Q: A phenylalanine sits in a loop near a cluster of arginines on our target, the putative bacterial regulatory protein Sterm_2947.

The target sequence, possibly one domain of the protein, is: MKPINIGFNNIVIDSRIVGIISPDSAPSKRLREEAKEREMLIDATSGRRTRAILIMDSGHIILSAINVETLLLRIEKGE

The starting minibinder, 78 residues long, is: SDKEKKEKFKKILKKVAKLKGLSEKEKEEVVNKIVKLLKKEGVSKKVFNAGADEMMDKYPNDHLLTLILEKVYEKYFQ

This is the structural model for those sequences.
Amino acid sequence: MKPINIGFNNIVIDSRIVGIISPDSAPSKRLREEAKEREMLIDATSGRRTRAILIMDSGHIILSAINVETLLLRIEKGE
Amino acid sequence: SDKEKKEKFKKILKKVAKLKGLSEKEKEEVVNKIVKLLKKEGVSKKVFNAGADEMMDKYPNDHLLTLILEKVYEKYFQ
């Protein structure tokens, strides 16, 4: 298991990520709204535009300003 | 003047987008140079984020630019 920086010194453990999805779809909007209502939404963007949504095995949803391709590279290489 | 500060910031980031294969030392030098510019201009968090978003939109798969922006943010706004 490896720590992955998802922006602004916010770290997730790669083995706890269920999925990484694009923020640009209607399903992603419903996912964010549901997570917020359940107090399971974590905004890690520091006011920048959301570029990726991480789905955690805990049921938390984490918003990142780092794009999906960059996050995938970090998971692969451990940056 | 926020527009002018943003444009100066974006101009140096455009140069970063042309770089490839930087060593860790070279990355640190680039970060420090940008932090120095931001301090001189007095760039706010709002202006930084706007400039960063625009450049990340222009160069969406530039992993080095993304990393440099993160390191600059950490060092400048800590």

How do they meet?

A: The binder's third helix faces target Arg48, Arg49 and Arg51, while its fourth runs from a target helix past Ile66 to that phenylalanine, Phe8. All structures and binding effects here are computed, not measured. Each design makes changes to the parent, meaning the best binder so far.

Q: Quick sanity check on Tyr73Phe + Gln78Leu: gain, loss, or wash?

A: A large predicted gain, and this becomes the parent. Binder Phe73 keeps the tyrosine's contact with target Phe8 and also reaches Arg48. Binder Gln78 has no steady partner, whereas Leu78 rests against target Phe8 and Ser46. Together they plausibly give that loop a more hydrophobic cover, though neither change is tested alone.

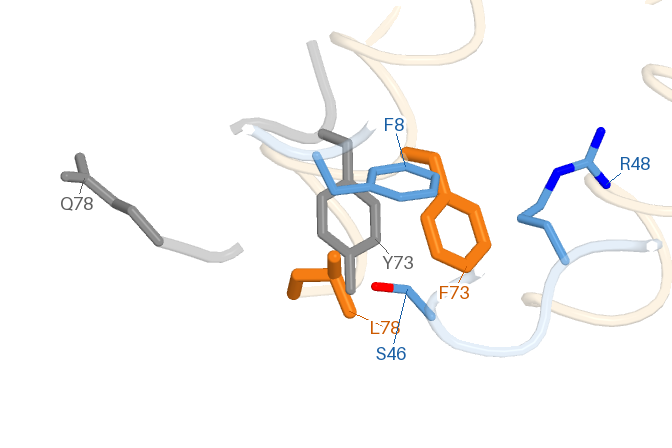
Tyr73Phe + Gln78Leu, with old side chains gray, new ones orange, and target Phe8, Ser46 and Arg48 blue. These views use one predicted model apiece and draw its polar contacts as dashes; the discussion ignores those that don't recur across predictions.

Q: Is Lys58Glu + Leu78Gln predicted to strengthen or weaken binding?

A: To weaken it greatly. Binder position 58 has no lasting target contact either way, while restoring Gln78 gives up the packing against target Phe8 and Ser46. That points to the leucine, although the charge reversal may contribute.

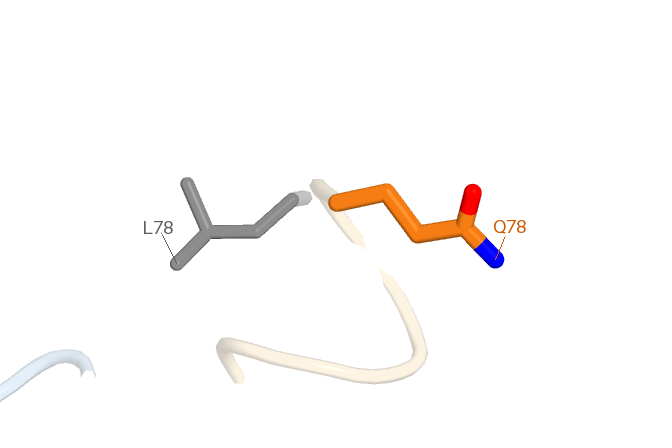
Leu78Gln, with the parent laid onto the new pose and no target residue near enough to draw.

Q: Is the binder worse than its parent after Phe48Met + Glu70Asp?

A: Yes, it is predicted to bind far worse, and no reliable pose emerges. In the parent, Phe48 only grazes target Arg48, but Glu70 lies against target Gly7, Phe8 and Ile66, hydrogen-bonds to the Phe8 backbone and forms a salt bridge with Arg74. Aspartate, one carbon shorter, may be unable to span those partners.

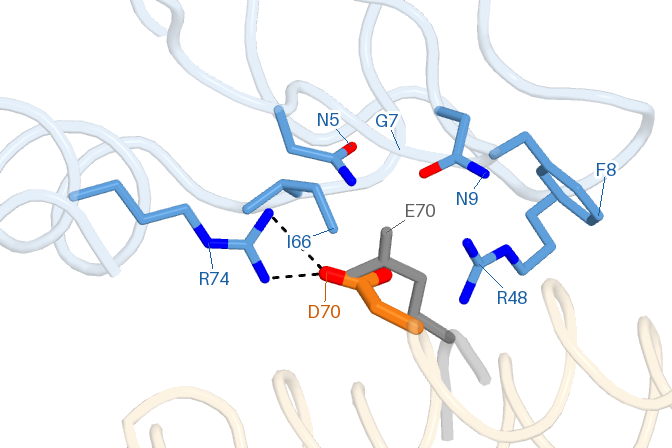
Glu70Asp amid target residues including Gly7, Phe8, Ile66 and Arg74.

Q: Phe48Asn + Leu78Asp: gain, loss, or wash?

A: A large predicted loss, with the binder's placement uncertain. Both changes remove hydrophobic side chains. A carboxylate is probably a poor substitute for leucine beside target Phe8, and losing binder Phe48 might also unsettle the binder's own fold.

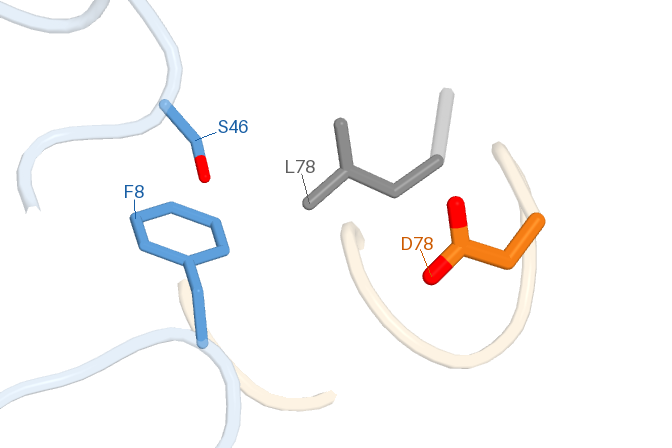
Leu78Asp beside target Phe8 and Ser46.

Q: Should we expect Met56Leu + Glu74Arg to strengthen or weaken binding?

A: The prediction is much weaker binding. Binder Leu56 leans on target Arg51, as the methionine does. Binder Arg74 touches target Phe8 and Asn9 but lacks the glutamate's hydrogen bond to Asn9. That loss, or added positive charge facing an arginine-rich site, could be responsible.

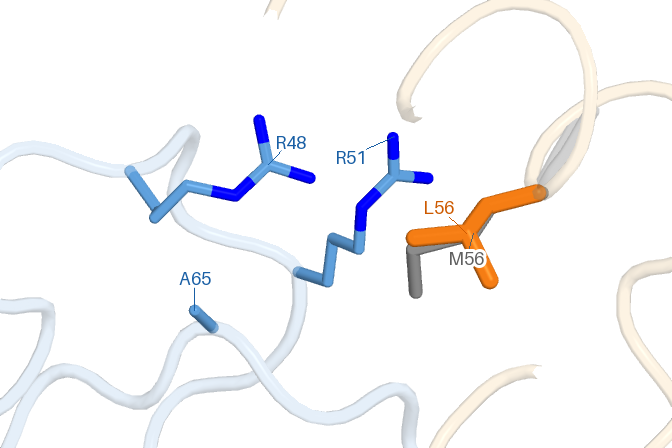
Met56Leu with target Arg48, Arg51 and Ala65.

Q: Does Asp53Asn + Phe73Tyr make a worse binder than the parent?

A: Yes, far worse in the prediction. The parent's Asp53 forms salt bridges with target Arg48, Arg49 and Arg51; neutral asparagine offers only hydrogen bonds to the last two. Binder Tyr73 keeps the phenylalanine's partners, so the missing charge is the likelier cause.

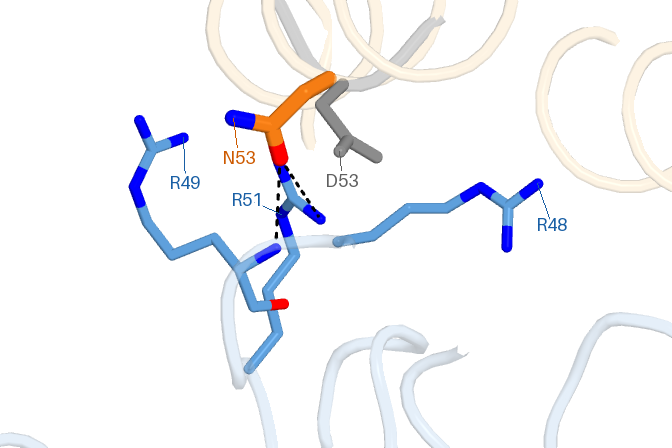
Asp53Asn with target Arg48, Arg49 and Arg51, the parent laid onto the new pose.

Q: Is Met56Leu + Glu70Tyr a gain, a loss, or a wash?

A: A large computed loss, without a trustworthy pose. Tyrosine cannot reproduce binder Glu70's salt bridge to target Arg74, and its ring may fit badly beside the target's Phe8 loop. The share due to Leu56 is unclear.

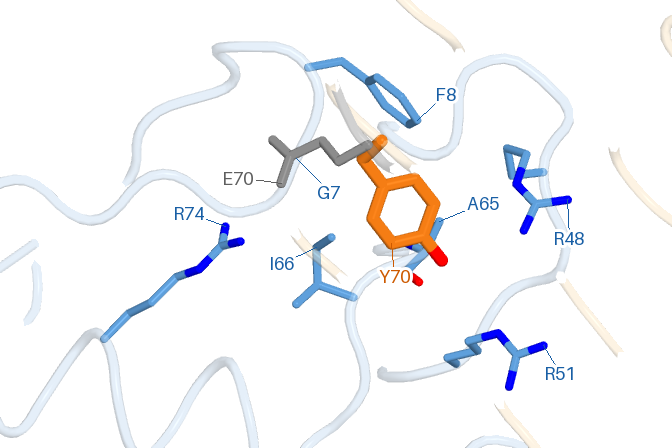
Glu70Tyr laid onto the parent's pose, near target Gly7, Phe8, Ile66 and Arg74.

Q: Is Met56Leu + His63Glu predicted to tighten or loosen binding?

A: To loosen it. Binder His63 nestles against target Glu69, Thr70 and Leu73 and hydrogen-bonds to Thr70. Glutamate keeps only Leu73 of these, and a new salt bridge to target Lys77 apparently fails to compensate. Binder Leu56 still meets target Arg51, but every design carrying it falls behind, so it may have its own cost.

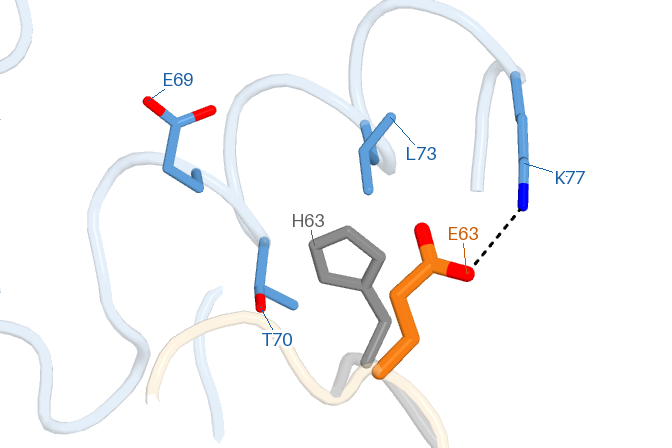
His63Glu with target Glu69, Thr70, Leu73 and Lys77.

Q: Is binding worse after Asn61Lys + His63Trp?

A: Yes, predicted binding is worse. Binder Lys61 contacts target Glu69, which the asparagine only brushes. Binder Trp63 still covers target Thr70 and Leu73 but loses Glu69 and the hydrogen bond to Thr70. Glutamate lacks that bond too, suggesting it is part of histidine's value.

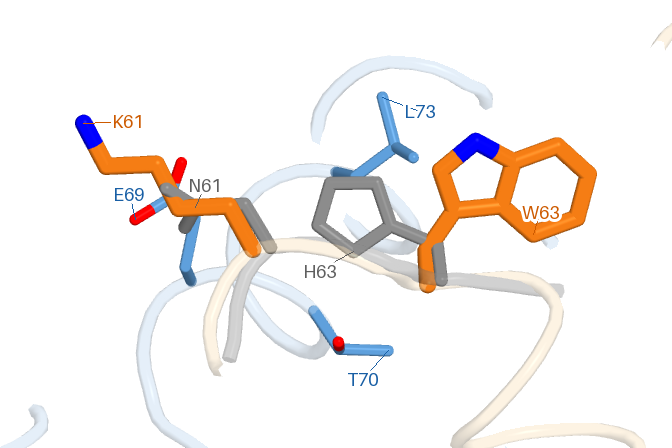
Asn61Lys + His63Trp beside target Glu69, Thr70 and Leu73.

Q: Quick check on Lys71Arg + Phe73Glu: gain, loss, or wash?

A: A large predicted loss. Binder position 71 gives up only glancing contacts. Binder Glu73 still touches target Phe8 and forms a salt bridge with Arg48, but binder Asp53 loses its own bridge to that arginine, and binder Glu70 its backbone hydrogen bond. The new charge seems to trade away existing interactions while sacrificing an aromatic ring.

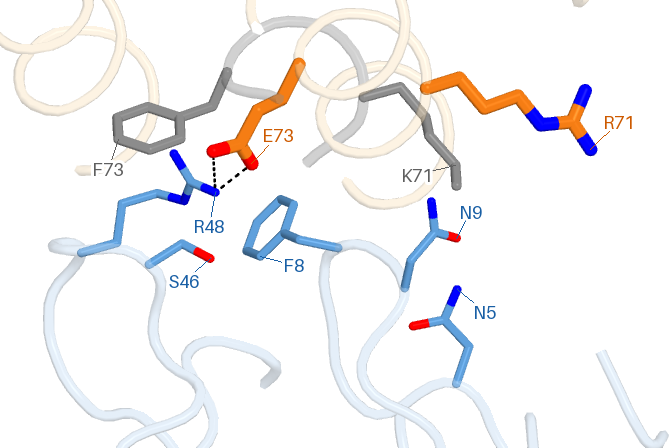
Lys71Arg + Phe73Glu with target Asn5, Phe8, Asn9, Ser46 and Arg48.

Q: Is Phe73Val + Leu78Tyr expected to strengthen or weaken binding?

A: It is expected to weaken it sharply, and the complex has no dependable arrangement. Both parent residues contact target Phe8. Valine may be too short at one position and tyrosine too bulky at the other, though their effects cannot be separated.

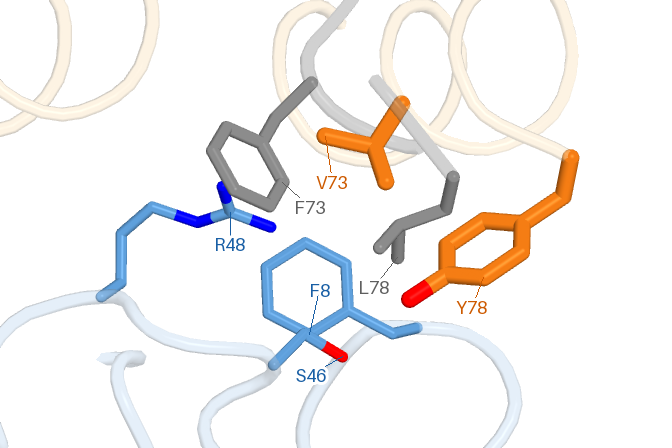
Phe73Val + Leu78Tyr with target Phe8, Ser46 and Arg48.

Q: Does Asn49Trp + Pro60Gln leave the binder worse off?

A: Yes, predicted binding is far worse, and the pose is unresolved. The parent's Asn49 hydrogen-bonds to target Arg48, and its Pro60 backbone to target Asn67. Tryptophan could crowd the first contact, while removing proline could loosen the loop that presents the second.

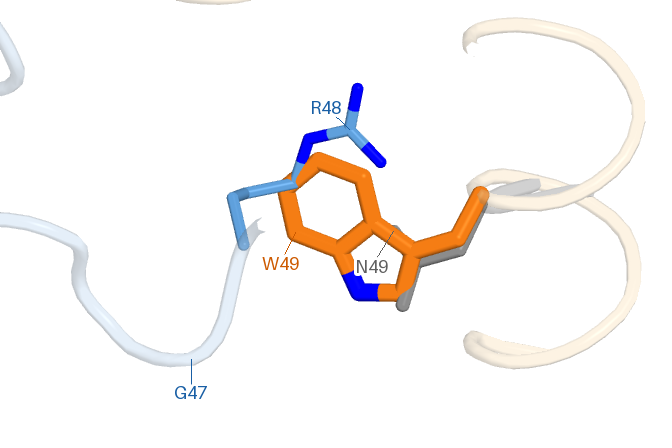
Asn49Trp laid onto the parent's pose, beside target Gly47 and Arg48.

Q: Gain, loss, or wash for Asn61Phe + Glu70Asn?

A: A large loss in the prediction, which cannot place the binder with confidence. Binder Asn61 hardly engages the target, so suspicion falls on position 70, where asparagine lacks both glutamate's reach and its charge for target Arg74.

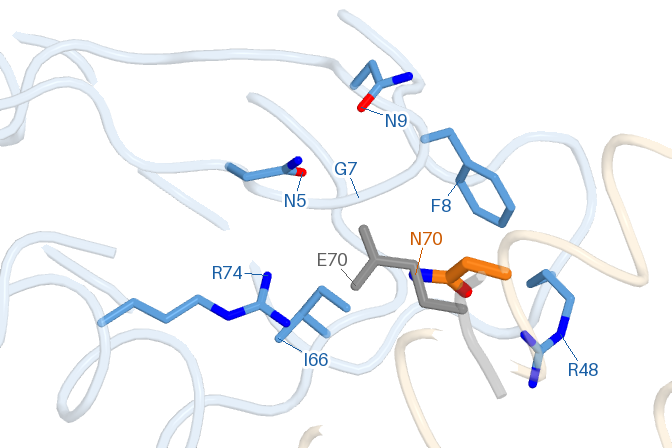
Glu70Asn amid target residues including Gly7, Phe8, Ile66 and Arg74.

Q: Does His63Lys + Leu67Tyr strengthen or weaken predicted binding?

A: It weakens predicted binding greatly, leaving no credible pose. Flexible lysine probably cannot mimic histidine's fit against target Thr70. Binder Leu67 only skims target Arg74, but a larger tyrosine there might also get in the way.

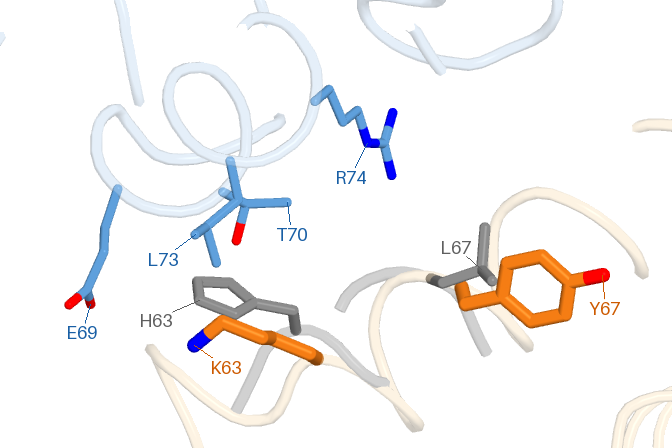
His63Lys + Leu67Tyr with target Glu69, Thr70, Leu73 and Arg74.

Q: Is the Ala52Ser + Leu78Ile design worse than the parent?

A: Yes, it is predicted to bind much worse. Binder Ser52 adds a hydrogen bond to target Arg48, while Ile78 keeps target Phe8 but loses Ser46. Leucine's shape may matter, and serine favors helices less than alanine does, but these small contact differences do not explain so large a drop.

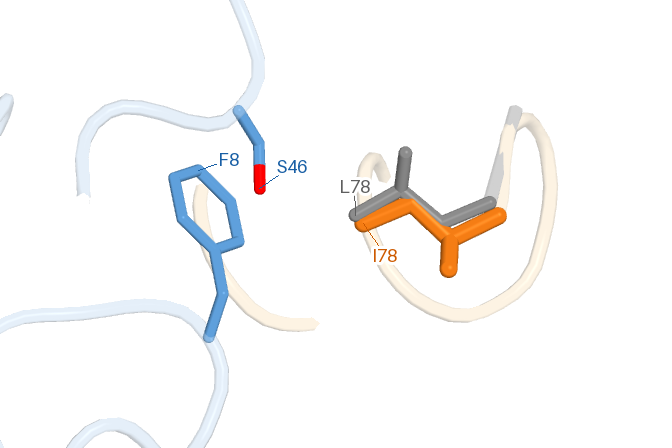
Leu78Ile beside target Phe8 and Ser46.

Q: What about Glu70Val + Leu78Thr: gain, loss, or wash?

A: A large predicted loss, with no settled binding geometry. Valine's side chain can make neither of binder Glu70's polar interactions, and threonine offers target Phe8 less hydrophobic surface than leucine. Either could account for it.

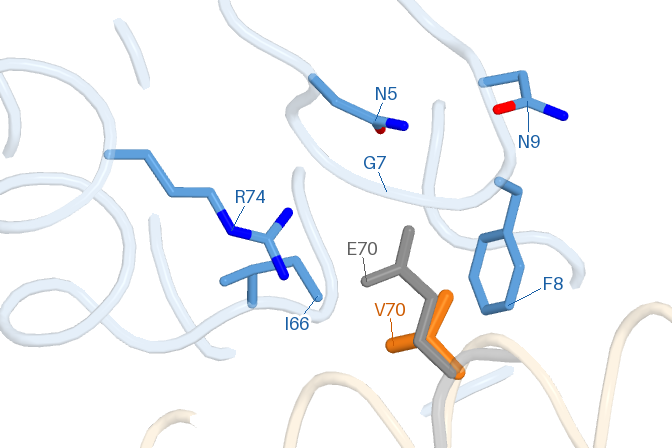
Glu70Val laid onto the parent's pose, near target Gly7, Phe8, Ile66 and Arg74.

Q: Is Asp53Trp + Pro60Thr predicted to strengthen or weaken binding?

A: To weaken it severely, and the pose is too uncertain to read. A bulky neutral ring replaces the carboxylate that pairs with three target arginines. As with asparagine there, lost charge is a plausible cause, though the binder's loop also loses its proline.

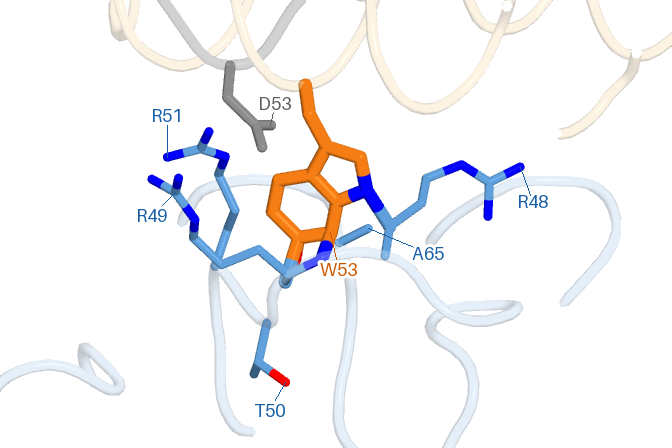
Asp53Trp amid target residues including Arg48, Arg49 and Arg51.

Q: Is the binder worse after Val43Ile + Ala50Gly?

A: No, it is predicted to bind better, and it becomes the parent. Neither binder position 43, in a loop, nor 50, in the third helix, steadily touches the target before or after. The contacts do not explain the gain; a shift in the binder's internal packing is one possibility.

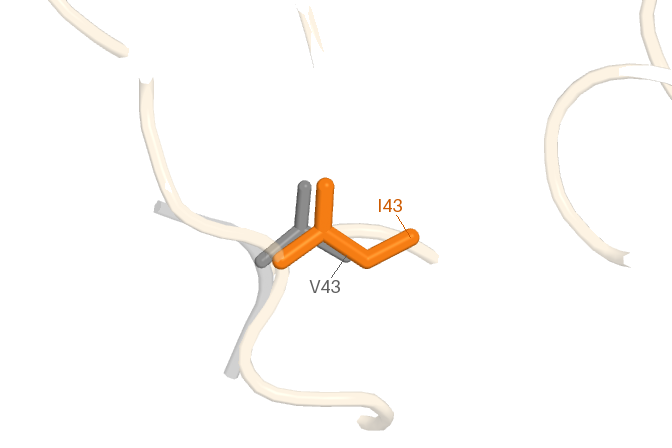
Val43Ile, with no target residue near enough to draw.

Q: Sanity check on Thr66His + Lys71Asn: gain, loss, or wash?

A: A large predicted loss. Binder Thr66 sits against target Ile66 and Thr70, whereas histidine merely brushes Asn67 and Thr70. Binder Asn71 drops the lysine's faint contacts with target Asn5 and Asn9. Binder Asp53 also loses a backbone hydrogen bond with target Arg51, and binder Glu70 its contact with target Gly7, suggesting that the larger histidine disturbs how the helices sit.

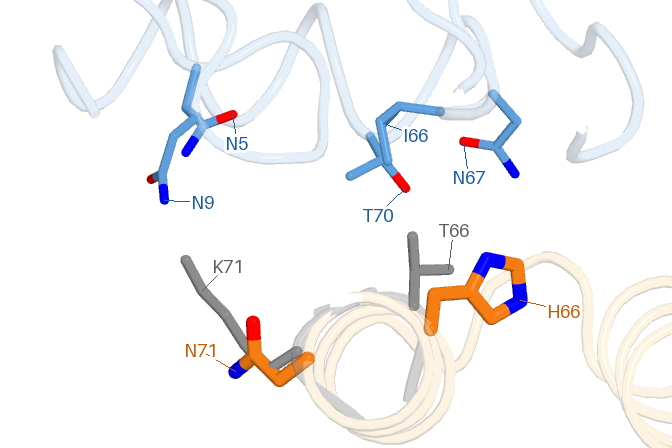
Thr66His + Lys71Asn with target Asn5, Asn9, Ile66, Asn67 and Thr70.

Q: Which design comes out best overall?

A: The one carrying Val43Ile + Ala50Gly + Tyr73Phe + Gln78Leu. It is predicted to bind far better than the start, with a confidently modelled interface.

Its sequence is: SDKEKKEKFKKILKKVAKLKGLSEKEKEEVVNKIVKLLKKEGISKKVFNGGADEMMDKYPNDHLLTLILEKVFEKYFL

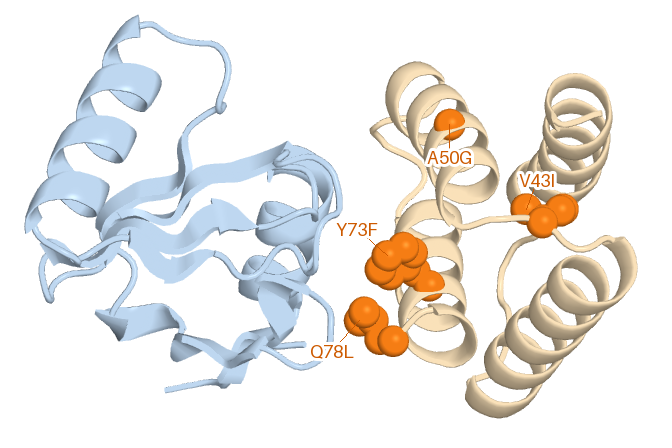
The whole final complex, with the target pale blue, the binder pale orange and side chains that differ from the start as orange spheres.

Q: So what does this target want from a binder?

A: The predictions favor hydrophobic side chains of suitable shape around target Phe8, supplied by binder Phe73 and Leu78. They also favor acids facing the arginines: binder Asp53 and Asp57 at the target's Arg48, Arg49 and Arg51 cluster, and binder Glu70, long enough to link target Arg74 with the Phe8 backbone.

Around these, the favored binder keeps His63 and a compact Thr66 against target Thr70, Glu74 hydrogen-bonded to target Asn9, Asn49 at target Arg48, Met56 on target Arg51 and the Pro60 backbone at target Asn67. Binder Ile43 and Gly50 help as a pair, for unclear reasons.

The predictions argue against neutralizing binder Asp53, shortening or neutralizing Glu70, putting charges at 73 or 78, and adding bulk at 49, 63 or 66. Because every design makes two changes together, each of these single-position preferences remains an inference.